# Designing a minibinder against a Leptotrichia DeoR-type protein

The target was an HTH deoR-type domain-containing protein from Leptotrichia, possibly just one domain of it.

Target sequence: MKNLNYDFIKNLNNRESTIKAEIKKRKILEVQIQKIMEFFETNDELTRSELEKLLNIKESRARDLLRYLVKNDMLQKIGATRNIRYIKTVGKNQSQKPSEK

Starting minibinder, 91 residues: SEEEYEIELTEEEVKEFNKVLDKILEQLQKEIKKSIDKEEFKKGFKKALKKASKSIPEKNWKFLKKKMERLFERLLKKMEILEEEEEEEEQ

The site was a mostly helical stretch of the target, where hydrophobic F8, I9, L12, I19 and I23 lay among charged R15, E16, E22, R26, K27 and E30. The binder met it mainly with helices 1 and 3.

All structures and binding effects here came from computation, not experiment. Each mutant was made from and compared with the incumbent, the best design up to that point.

## 1. V14A/F41M

V14A/F41M was a poorer predicted binder than the starting design. Binder V14, in helix 1, had packed against target L4, which alanine hardly reached. In helix 2, methionine lost the glancing contact of F41 with target I23. Either loss of hydrophobic contact could have mattered.

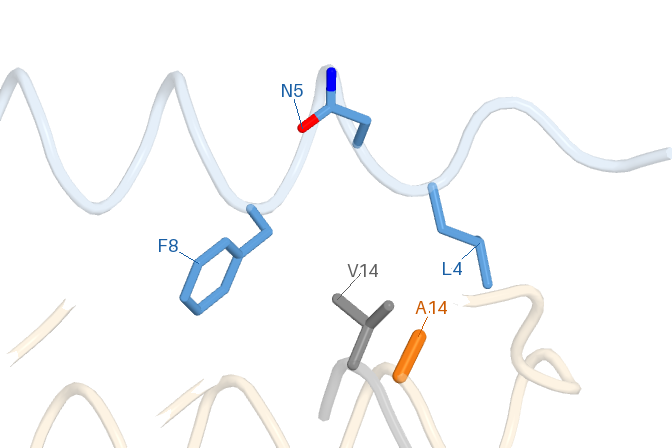
V14A beside target L4, N5 and F8, with the old side chain gray, the new one orange and target residues blue. These views use one predicted model apiece and draw its polar contacts as dashes; the description keeps to bonds found in a majority of the models.

## 2. F17V/E83Q

Predicted affinity stayed about level with F17V/E83Q, which was not kept. Valine in helix 1 still lay against target F8, suggesting that an aromatic ring was unnecessary. In helix 3, Q83 turned a faint contact with target K27 into a hydrogen bond, so offsetting effects were also possible.

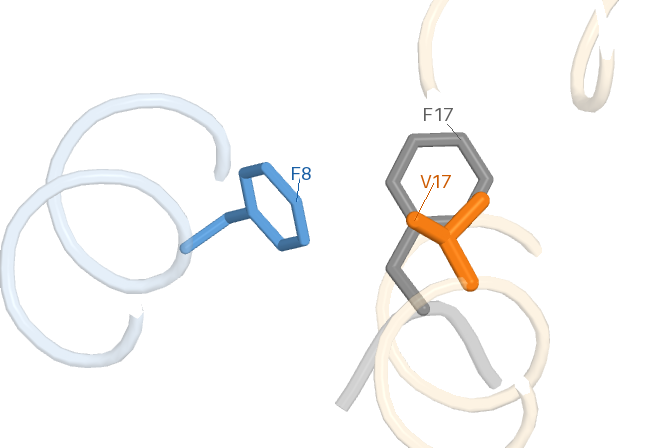
F17V with target F8.

## 3. D22A

D22A left the modelled interaction about as strong and was set aside. Alanine removed a salt bridge from helix 1 to target R15. That pair apparently contributed little, as is common where water competes for charged groups.

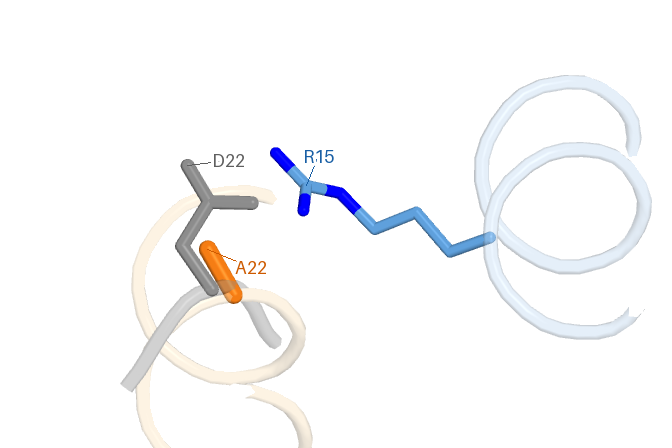
D22A with target R15.

## 4. E6K/L75V

E6K/L75V was predicted to bind far more weakly, and could not be placed reliably on the target. Binder loop residue E6 had no stable partner, whereas L75 in helix 3 had rested against target I19, K20 and I23. Shortening it plausibly hurt, but the charge reversal may have contributed.

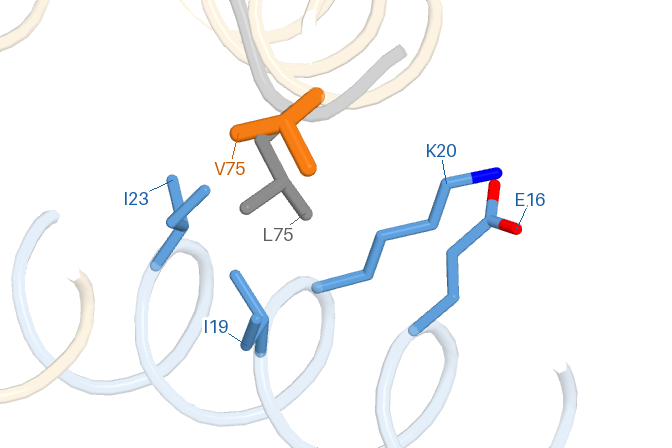
L75V with target E16, I19, K20 and I23.

## 5. F17N

Predicted affinity fell with F17N. Asparagine still met target F8, but binder F63 lost its contact with that ring, and new hydrogen bonds elsewhere did not compensate. Since valine had been tolerated in mutant 2, this position probably preferred a nonpolar side chain.

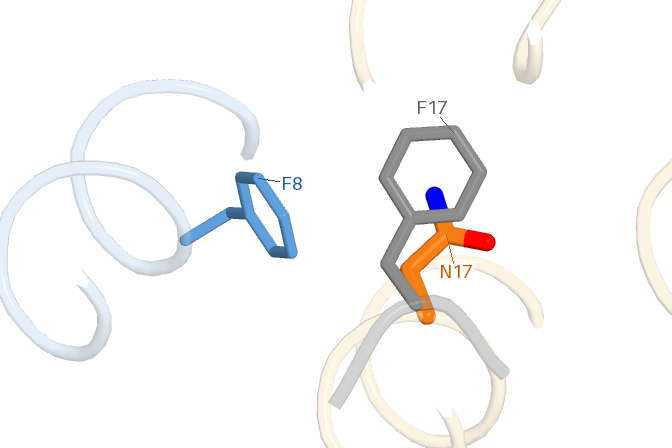
F17N with target F8.

## 6. L21A

L21A was a better predicted binder and became the incumbent. Leucine in helix 1 had packed against target F8 and L12, which alanine only grazed. Meanwhile, binder N18 gained packing with target F8 and binder Q29 a hydrogen bond to target R15, although contacts with target L4 and R26 were lost. The smaller side chain may have let the helix settle more favorably.

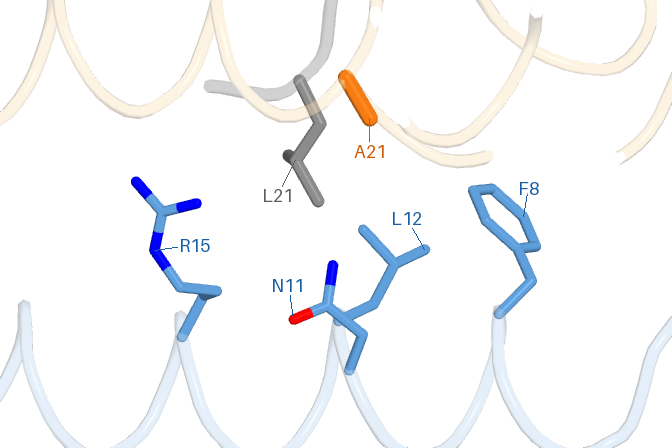
L21A with target F8, N11, L12 and R15.

## 7. E6G/L25V

Added to L21A, E6G/L25V made little difference to predicted affinity and was dropped. Glycine lost a marginal loop contact with target N3. Valine in helix 1 preserved the packing against target R15 and I19, which may have sufficed even though the contacts gained with L21A disappeared.

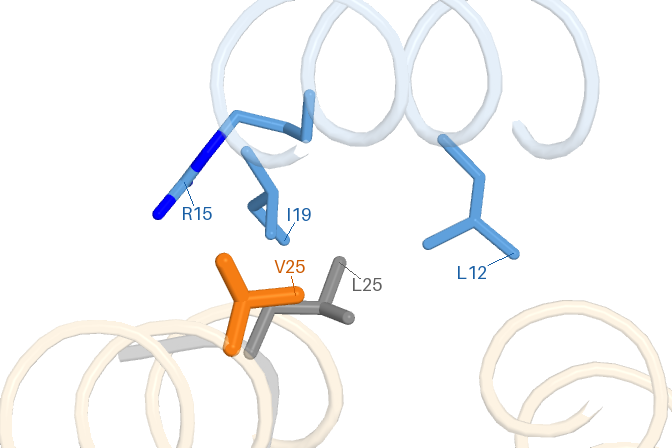
L25V with target L12, R15 and I19.

## 8. Q29M/I32R

The modelled interaction got much weaker with Q29M/I32R, leaving no dependable binding geometry. In helix 1, Q29 had hydrogen-bonded to target R15 and E22, and I32 had packed against target E22 and I23. Methionine could not replace those bonds, and arginine would bring positive charge near target R26. Either change might have been responsible.

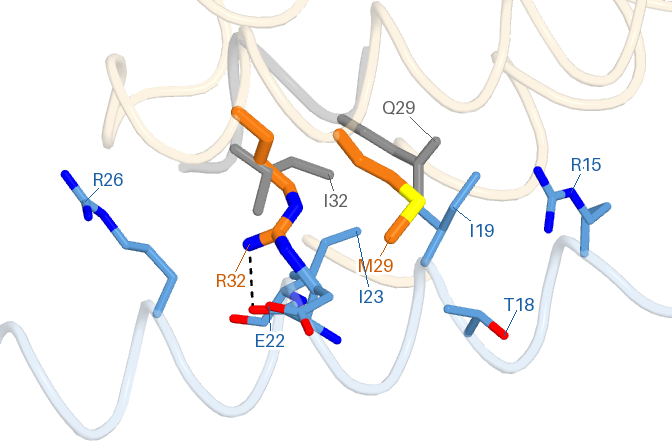
Q29M/I32R with target R15, T18, I19, E22, I23 and R26.

## 9. K33L/K34P

K33L/K34P was expected to be a much weaker binder, and its placement was uncertain. Both lysines, at the end of helix 1, had formed backbone hydrogen bonds with target R26. Proline restricts the backbone and may have distorted this turn, though its effect was not separated from leucine's.

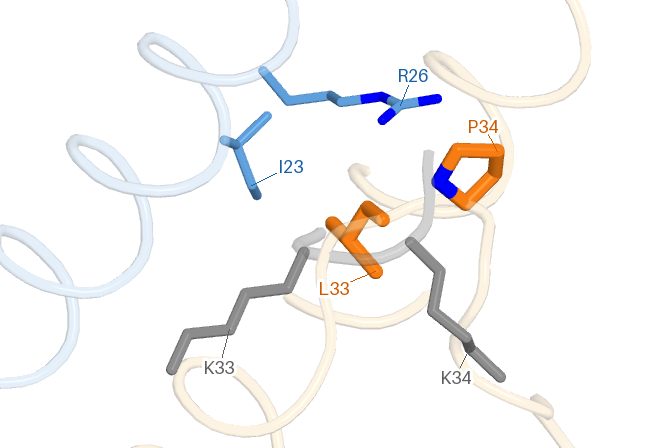
K33L/K34P with target I23 and R26.

## 10. K33P

With K33P alone, predicted affinity fell sharply and no trustworthy complex emerged. Proline lacks the amide hydrogen needed within a helix, so it probably disrupted the binder backbone that had bonded to target R26.

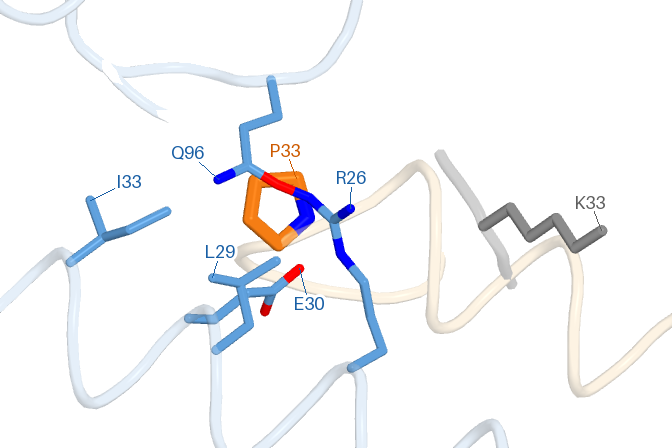
K33P laid onto the incumbent's pose, with target R26, L29, E30, I33 and Q96.

## 11. E4D/S35G

E4D/S35G was predicted to bind more tightly, and both loop mutations joined L21A in the incumbent. Binder position 4 had no lasting target contact before or after, and G35, like serine, only brushed target R26 and E30. Binder I32 regained packing against R26, while binder K34 lost its backbone bond to it. Glycine may have eased the turn after helix 1, but the contacts did not establish which mutation helped.

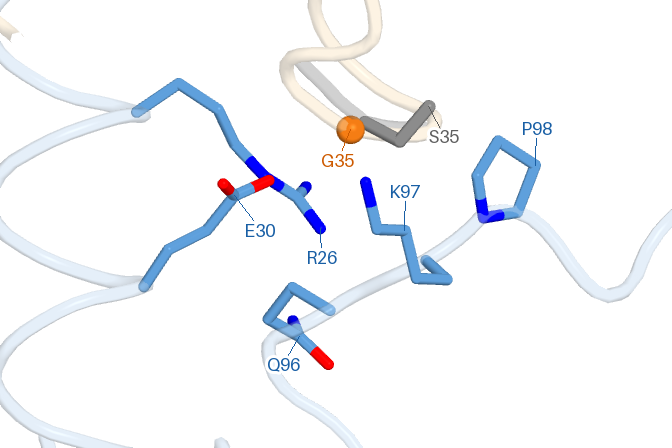
S35G with target R26, E30, Q96, K97 and P98.

## 12. K67N/M79V

K67N/M79V was a poorer predicted binder than the new incumbent. In helix 3, position 67 switched from target I9 to F8, while position 79 stayed against target I23. The shorter side chains may have covered these hydrophobic residues less well, but the contacts gave no clear explanation.

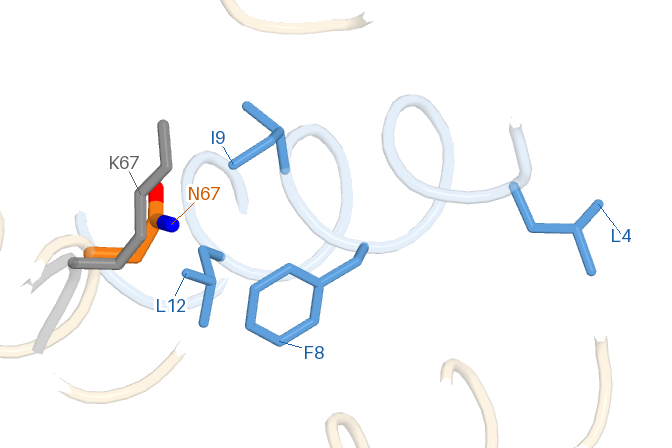
K67N with target L4, F8, I9 and L12.

## 13. L75V/M79H

L75V/M79H caused a large fall in predicted affinity, and the binding mode was left unresolved. Both original helix 3 residues had packed against target I23. Shortening one and making the other more polar probably undermined that shared hydrophobic patch.

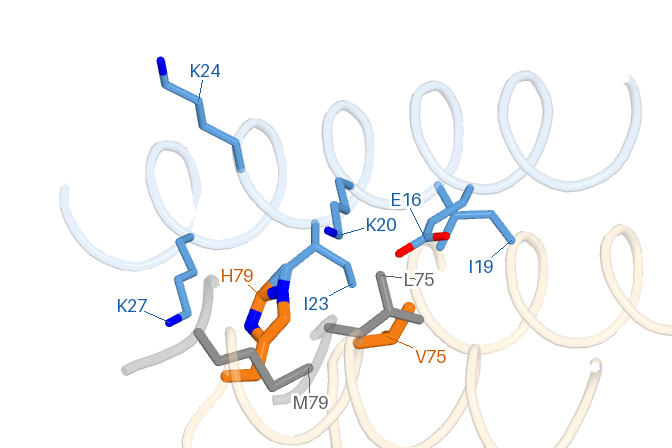
L75V/M79H with target E16, I19, K20, I23, K24 and K27.

## 14. E8K

E8K was expected to bind about as well as the incumbent and was not retained. Lysine reached target M1 from a binder loop where glutamate had no regular partner. Chain ends are often mobile, which may explain why this contact added little.

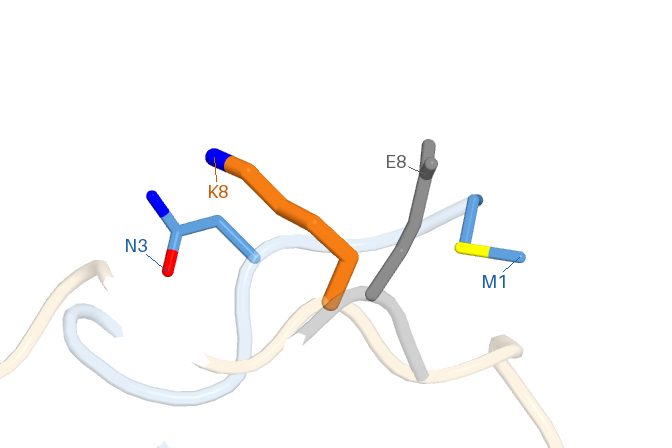
E8K with target M1 and N3.

## 15. L25W

L25W made the modelled interaction far weaker, with no convincing fit to the target. Leucine had sat against target R15 and I19, as had valine in mutant 7. Tryptophan was probably too bulky for that space.

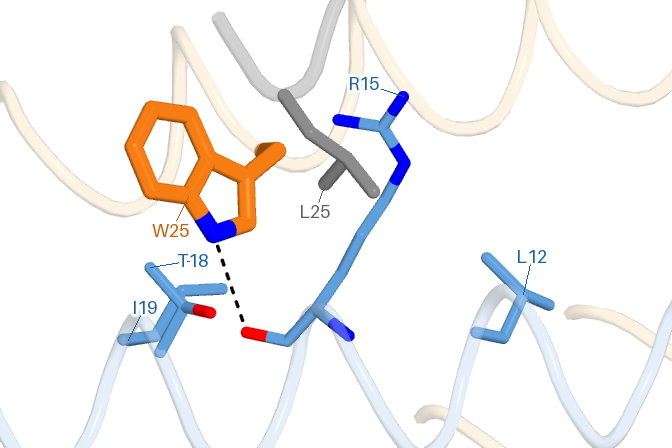
L25W with target L12, R15, T18 and I19.

## 16. K67N/L75V

K67N/L75V was predicted to bind more weakly, so the incumbent stood. Binder N67 touched target F8 as well as I9, while V75 kept target I19 but lost K20 and I23. This supported a need for leucine's reach, although neither mutation was ever tested alone.

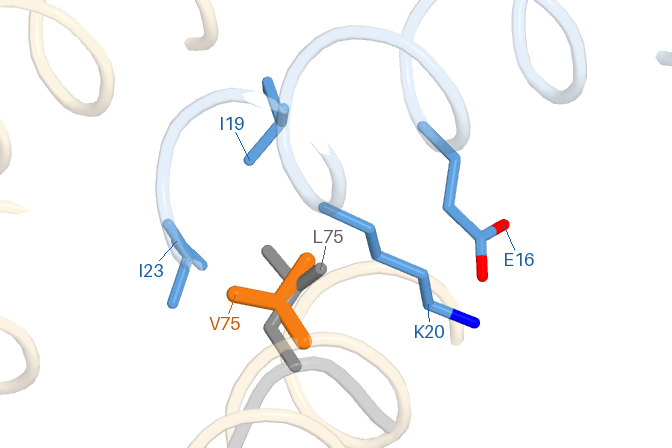
L75V with target E16, I19, K20 and I23.

## The final design and what the target favored

The best design carried E4D/L21A/S35G and was a better predicted binder than the start, with a confidently modelled interface.

Final sequence: SEEDYEIELTEEEVKEFNKVADKILEQLQKEIKKGIDKEEFKKGFKKALKKASKSIPEKNWKFLKKKMERLFERLLKKMEILEEEEEEEEQ

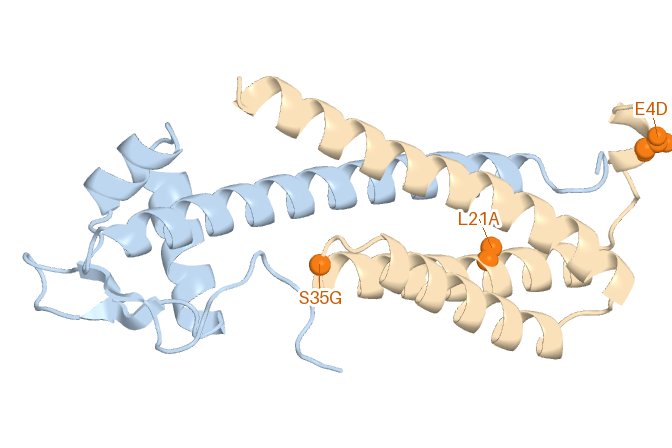
The final complex, with the target pale blue, the binder pale orange and side chains that differ from the start as orange spheres.

The predictions favored a binder that covered the target's hydrophobic stripe with side chains of suitable size. Near target F8, that meant a nonpolar residue at binder position 17 and a small one at 21. Around target I19 and I23, it meant a modest aliphatic residue at binder position 25 and, on the evidence of paired mutations, hydrophobic I32, L75 and M79 with hydrogen-bonding Q29. Binder R74 and E86 formed salt bridges with target E16 and K27 but went untested, while the bridge from binder D22 appeared dispensable.

The predictions also favored an undistorted end to helix 1 beside target R26, and accommodated glycine in the following loop. They disfavored proline at that helix end, asparagine at binder position 17, tryptophan at 25, and every combination that shortened L75.